Client: The target is a bacterial DUF6875 domain-containing protein: MRVHPDDPSCWLFDLSDLSGDADAPPGADLHVARQAVHWARSYLSAPHPELGRPGLVCPFVPRSLDLSLFFPTVRRGMEFTPGDIEAAVLRYRDWFLQLEPREGRDAQYKSILLLFPDLRPEDYARLIDGPQERLKPAFVAEGLMVGQFHGAPPANPGLWNPDFRPLKSPMPMLVIRHMVPSDLPFLTGARPLVESYVARFNGRLSAKQQELIARLHPGIPTSRQR

The starting binder is this nanobody: EVQLVESGGRLVRTGGSLRLSCAASGFTSSILAMGWFRQAPGKEREVVAAIFNRLGYTWHADSVKGRFTISRDNAKNTVYLQMNSLKPEDTAVYYCAASLDYNVEEEYMDYWGQGTQVTVSS

Structure prediction before any mutation:
């Protein structure tokens, strides 16, 4: 377990903390974090017939687990305001930027998962989806992404089956990670987000990504040079 | 550096079977996924099957599901594509590709073989 050197309210499980001694009862937070890892290994790390594209539900998760760059934390209670959640996510964003690796190929596998196991389904839109949407511009400006998962996630753009919900999870959570090239469908709704994306991935955009940007946001330069 | 060499492409009759091989050499321990792609004349290249090293999963495109099977021999660093019940529309150049992550979309593949021609006659 890691505790932030300057803020003892910020802590993370390492995956080694989640290795159970068979004779020791797990703590409540440890059990919640183990459930999240099990879901990530079983659901996110597997293909899905409704996905409509080749590959895994989340192709980055198996390597994140292999490298021990998958960091759950548990936030107990039901008395959160949206501002409480946004402030917590921003504190963990600042810590995420300090955690190694900070750059290079392996940085794309680093993730912090803020788990909110006590929230009720009627609050997911207000306390998970709302903060995610409001925080996204600040995250994208830093080359980061904030994602959400819960029991009733919003529609995912660009899916073959519009009823498929790949962001469904056993508990509500907000996830901090580096932005990756496959994030473009989540960014097309606002020109500044697409501009930040292009700035980060200049020279690495696929023809399909360039075409989507040109169609939805004319005038953003996406031509690669050699 | 990773090098991929395909073999086994040939002319075969409709309903026939064929096995393609892709031998990998070099720093192969960094490969996390491998796939078979095909490109028919005048068509875009498409992934038809993939295998995810160490995860035990495979994936097949709907157009080949039940007819094609991807497999791996770890001792030989070789990936196979068993192609059964071949149809004229399976005529294409078949490419082996490898990725340094678990993404098998074409733009994420890090290494490509030269291709092997499969022709399915009526």
């Amino acid at each position: 377990m890691r505790v932030h050197p300057d803020d003892p309210s910020c802590w993370l499980f390492d995956l080694s903390d989640l290795s159970g001694d068979a004779d020791a009862p797990p703590g409540a937070d440890l059990h919640v974090a183990r459930q999240a890892v099990h879901w990530a290994r079983s659901y996110l790390s597997a293909p899905h017939p409704e996905l409509g594209r080749p590959g895994l539900v989340c192709p980055f998760v198996p390597r994140s687990l292999d490298l021990s760059l998958f960091f759950p934390t548990v936030r107990r209670g039901m008395e959160f305001t949206p501002g409480d959640i946004e402030a917590a996510v921003l504190r963990y964003r600042d810590w995420f930027l300090q955690l190694e690796p900070r750059e290079g190929r392996d940085a794309q596998y680093k993730s912090i998962l803020l788990l909110f196991p006590d929230l009720r389904p009627e609050d997911y839109a207000r306390l998970i989806d709302g903060p995610q949407e409001r925080l996204k511009p600040a995250f994208v400006a830093e080359g980061l992404m904030v994602g959400q998962f819960h029991g009733a996630p919003p529609a995912n753009p660009g899916l073959w089956n519009p009823d498929f919900r790949p962001l469904k999870s056993p508990m509500p959570m907000l996830v901090i990670r580096h932005m990756v090239p496959s994030d473009l469908p989540f960014l097309t709704g606002a020109r500044p987000l697409v501009e930040s994306y292009v700035a980060r991935f200049n020279g690495r955009l696929s023809a399909k990504q360039q075409e989507l940007i040109a169609r939805l946001h004319p005038g953003i330069p996406t031509s690669r040079q050699r | 550096e990773v090098q991929l060499v395909e073999s086994g492409g040939r002319l075969v009759r409709t309903g026939g079977s064929l096995r393609l091989s892709c031998a990998a050499s070099g720093f192969t321990s960094s490969i996390l996924a491998m796939g078979w792609f095909r490109q028919a004349p005048g068509k875009e290249r498409e992934v038809v099957a993939a295998i995810f090293n160490r995860l035990g999963y495979t994936w097949h495109a709907d157009s080949v599901k039940g007819r094609f099977t991807i497999s791996r021999d770890n001792a030989k660093n070789t990936v196979y594509l068993q192609m059964n019940s071949l149809k004229p529309e399976d005529t294409a150049v078949y490419y082996c590709a490898a990725s340094l992550d678990y993404n098998v979309e074409e733009e994420y593949m890090d290494y490509w073989g030269q291709g092997t021609q499969v022709t399915v006659s009526s």

Where does it sit?

Consultant: The site includes target loop residues P47, R53 to L56, P59 and S206, along with helical residues such as P62, R63, D66, R105 and Y109. It is rich in proline and arginine. Numbering runs sequentially along each chain, not by an antibody scheme. The structures and binding effects are all computed, so treat them as plausible estimates rather than measurements.

Client: What does E to R at position 105, in the binder's CDR3, do?

Consultant: It makes a far poorer predicted binder. Binder E105 only grazes target R53 and P54, but with arginine the nanobody cannot be placed reliably. A long, positive side chain may be both crowded and repelled beside target R53. The starting design stays.

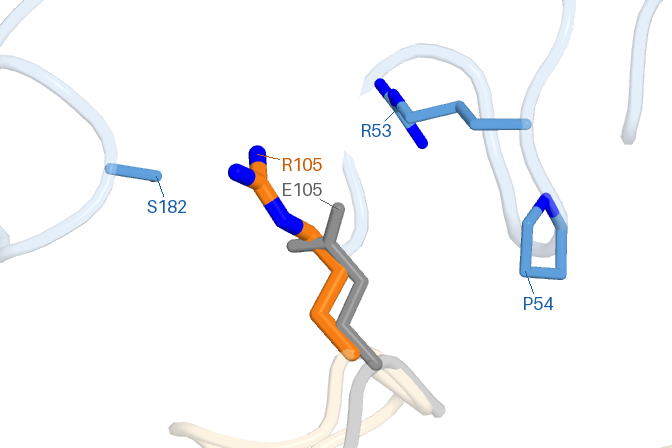
E to R at position 105, with the old side chain gray, the new one orange, and target R53, P54 and S182 blue. These views use one predicted model apiece and draw its polar contacts as dashes; the text goes by what most predictions agree on, which may be fewer bonds.

Client: And Y to R at position 102, in the same loop?

Consultant: This design is also a much poorer predicted binder, and it is dropped. The tyrosine rests against target L56 and P62, while the arginine version has no dependable docking position. That nonpolar patch probably suits an aromatic ring better than a flexible, charged chain.

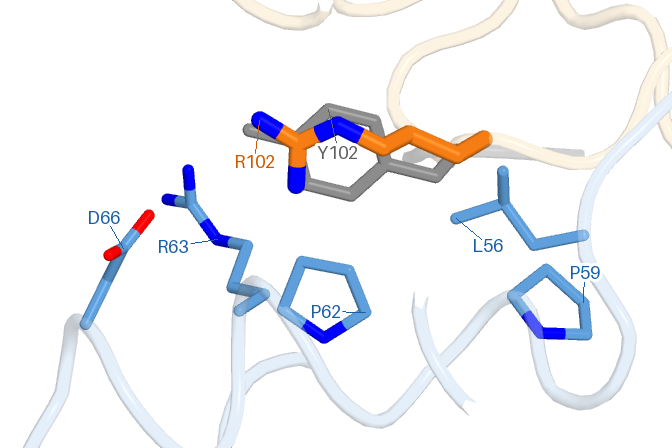
Y to R at position 102, with target L56, P59, P62, R63 and D66.

Client: What about two CDR3 swaps, D to S at position 101 and Y to F at position 102?

Consultant: The pair gives a far poorer predicted binder than the start, which we keep. Binder D101 forms a salt bridge with target R105 and touches Y109, while binder Y102 meets target L56 and P62. The swaps remove a charge and the ring's hydroxyl, and no convincing complex emerges. Either loss could matter, and this design cannot separate them.

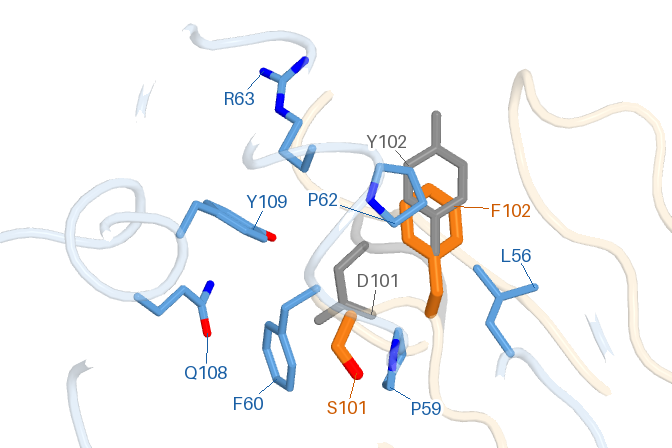
D to S at position 101 and Y to F at position 102, with target residues including L56, P62 and Y109.

Client: In CDR2, how does L to G at position 55 fare?

Consultant: As a predicted binder it is about equal to the start, and it is not carried forward. Glycine gives up leucine's contact with target P62, and binder Y57 leaves target A46. However, binder F52 reaches target P54, while binder R54 touches target P62 and hydrogen-bonds to the backbone of target S45. These gains may offset the losses.

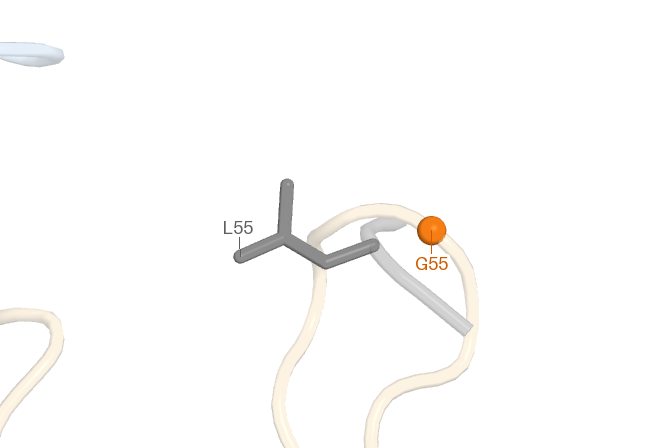
L to G at position 55, with the old binder overlaid on the new pose and no target residue near enough to draw.

Client: Suppose CDR3 takes L to R at position 100 and N to D at position 103?

Consultant: That is a better predicted binder, and it becomes the best design so far. Binder residue 100 still lies against target R105, now bringing like charges together, and residue 103 still meets target P59. The contacts do not explain the gain. Aspartate might suit this arginine-rich site, but neither swap can be credited alone.

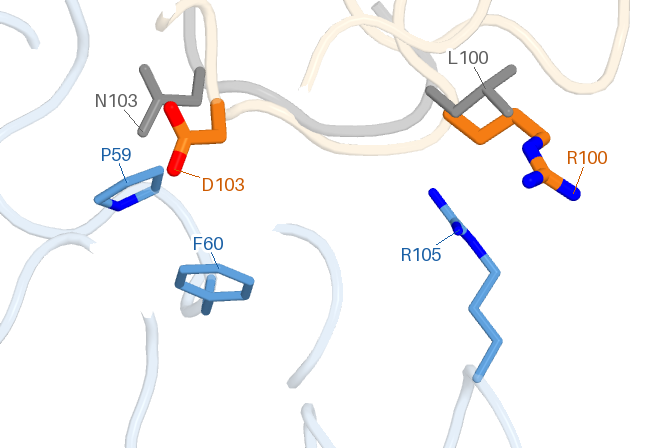
L to R at position 100 and N to D at position 103, with target P59, F60 and R105.

Client: Building on that, what comes of Y to V at position 57, in CDR2?

Consultant: A better predicted binder results, so the valine is kept. Tyrosine touches target A46 and P47, whereas valine touches only P47. Meanwhile, binder W59 gains contact with target P47, and binder Y102 meets target R63 and hydrogen-bonds to target D66. The smaller side chain may let those aromatic residues settle closer.

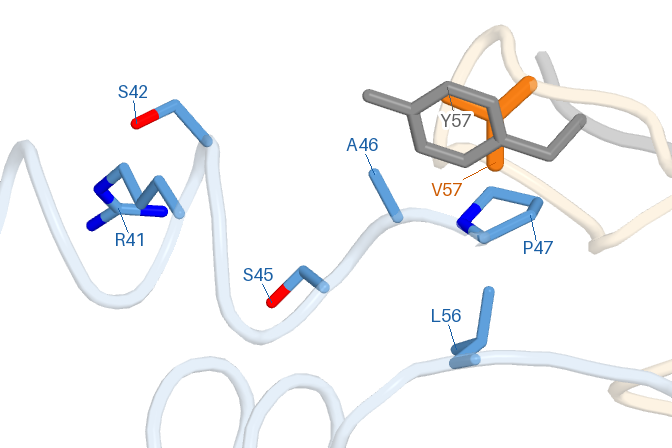
Y to V at position 57, with target residues including S45, A46 and P47.

Client: How about R to G at position 54, in CDR2, with D to S at position 101, in CDR3?

Consultant: This is a better predicted binder and the new best design so far. Neither residue at binder position 54 holds a lasting target contact here. Serine at 101 only brushes target R105 and Y109, giving up aspartate's salt bridge and hydrogen bond, and binder Y102 loses its hydrogen bond to target D66. Those losses do not account for an improvement. Glycine may relax the loop or help by removing positive charge, though its effect is not isolated. Since serine is tolerated here, suspicion for the earlier paired setback shifts toward phenylalanine at 102, albeit in a different background.

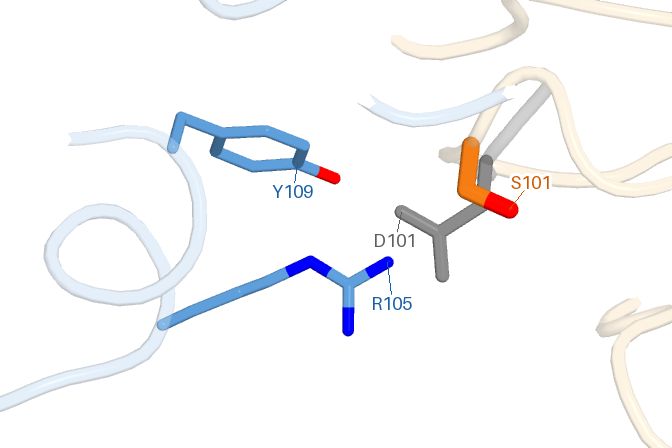
D to S at position 101, with target R105 and Y109.

Client: What happens with T to H at position 58, in CDR2, and D to I at position 103, in CDR3?

Consultant: They yield a much poorer predicted binder, and neither is kept. Either residue at 58 just skims target P47. Isoleucine at 103 retains target P59 and adds F60, and binder R100 gains contact with target R105. However, binder Y102 loses target R63, and binder E105 loses target P54. The swaps may shift CDR3 unfavorably despite the added contacts.

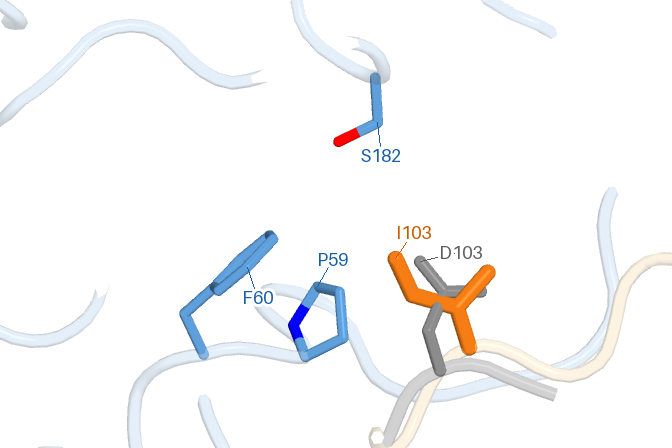
D to I at position 103, with target P59, F60 and S182.

Client: And F to D at position 52 with W to V at position 59, both in CDR2?

Consultant: Against the best design so far, which stands, this is a far poorer predicted binder. Binder F52 covers target G55 and L56, and binder W59 covers target P47, P54 and G55. Without the two rings, the binder's placement becomes uncertain. Flat aromatic faces fit well against proline and glycine, so losing one or both probably removes an important support.

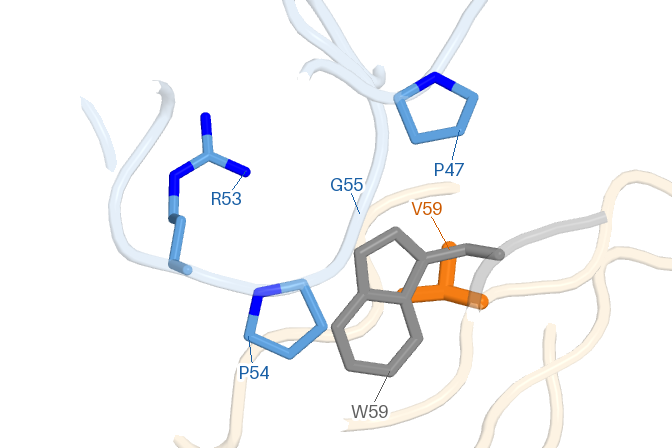
W to V at position 59, with target P47, R53, P54 and G55.

Client: In CDR1, what does L to V at position 32 give?

Consultant: It gives a much poorer predicted binder, so leucine stays. Leucine leans on target R63, which the shorter valine scarcely reaches. Arginine has a hydrocarbon stem, and leucine's extra length may let it nestle there.

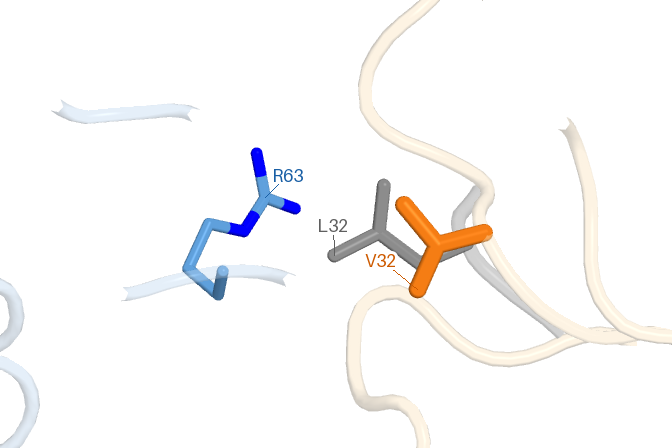
L to V at position 32, with target R63.

Client: What about L to T at position 32?

Consultant: That too is a far poorer predicted binder, and it is set aside. Threonine resembles valine in shape but is polar, and it keeps no consistent contact with target R63 or anything else on the target. Both results suggest a need for nonpolar reach.

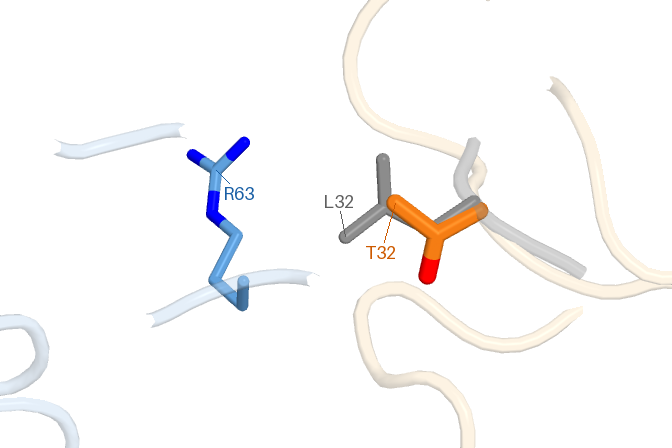
L to T at position 32, with target R63.

Client: Back in CDR3, how does E to A at position 105 compare?

Consultant: It is neither a better nor a poorer predicted binder to any clear degree, and glutamate stays. Alanine loses the contact with target P54, while binder Y108 gains a hydrogen bond to the backbone of target S182. The negative charge here appears dispensable.

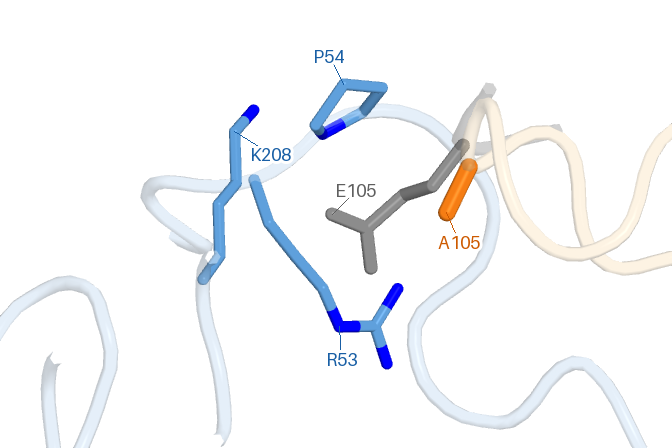
E to A at position 105, with target R53, P54 and K208.

Client: What if F to Y at position 52, in CDR2, accompanies R to D at position 100, in CDR3?

Consultant: The result is a far poorer predicted binder, and both swaps are discarded. Aspartate replaces the like-charge pairing with a salt bridge to target R105, which looks attractive. But tyrosine at 52 keeps only target L56, and both it and binder W59 lose target G55. Disturbing that fit may outweigh the salt bridge, although either swap could be responsible.

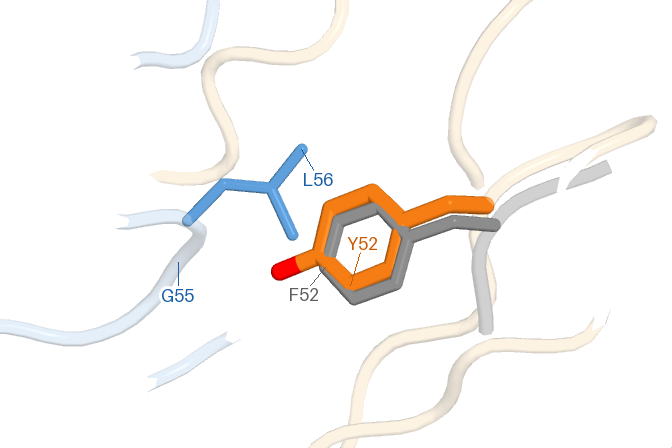
F to Y at position 52, with target G55 and L56.

Client: And E to Y at position 105 of the binder?

Consultant: Tyrosine makes it a poorer predicted binder and is not adopted. It keeps glutamate's contact with target P54 and adds R53, so lost contact is not the evident cause. With alanine tolerated and arginine strongly disfavored, bulk may be the problem, compounded by positive charge in arginine's case.

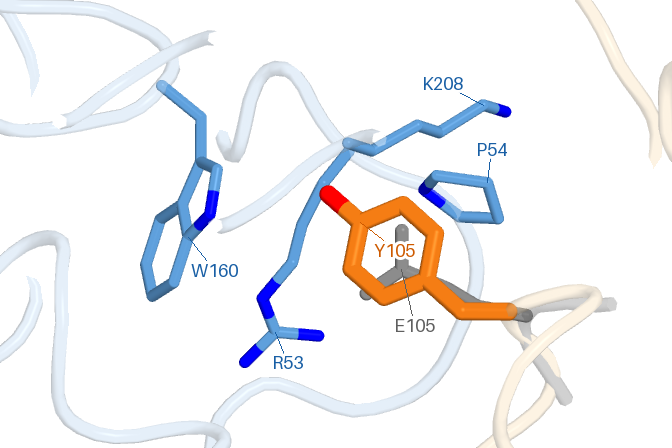
E to Y at position 105, with target R53, P54, W160 and K208.

Client: How does Y to H at position 102, in CDR3, turn out?

Consultant: This design is a poorer predicted binder, so tyrosine remains. Histidine preserves the contacts with target L56, P59 and P62 but loses R63. Its smaller, more polar ring seems to do only part of tyrosine's job.

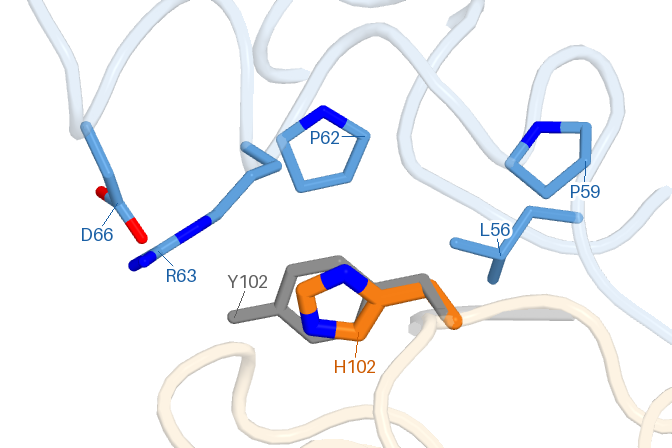
Y to H at position 102, with target L56, P59, P62, R63 and D66.

Client: Which design is best overall?

Consultant: It is this one: EVQLVESGGRLVRTGGSLRLSCAASGFTSSILAMGWFRQAPGKEREVVAAIFNGLGVTWHADSVKGRFTISRDNAKNTVYLQMNSLKPEDTAVYYCAASRSYDVEEEYMDYWGQGTQVTVSS

It carries R to G at position 54, Y to V at position 57, L to R at position 100, D to S at position 101 and N to D at position 103. It is a far better predicted binder than the start, with a confidently modelled interface.

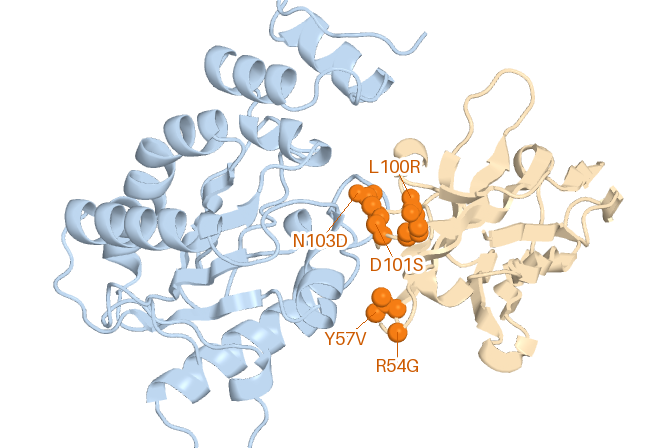
The whole final complex, with the target pale blue, the binder pale orange and side chains that differ from the start as orange spheres.

Client: So what does this target want from a binder?

Consultant: The predictions favor aromatic rings on its proline-rich surface: binder F52 and W59 over the target loop spanning P47 to L56, and binder Y102 against target L56, P59, P62 and R63. They also favor leucine at binder position 32 to reach target R63, and a compact valine at 57 beside target P47. Binder V47, L55 and V104 supply further nonpolar contact. Binder R100 with D103, and G54 with S101, are supported only as pairs.

They disfavor shortening binder residue 32, replacing tyrosine at 102, placing bulky or positive side chains at 105, and the paired swaps that disturb F52, W59 or D103. Although the target is rich in arginine, a salt bridge to its R105 is neither required nor sufficient for a better predicted binder. Close aromatic and nonpolar fit appears to matter more.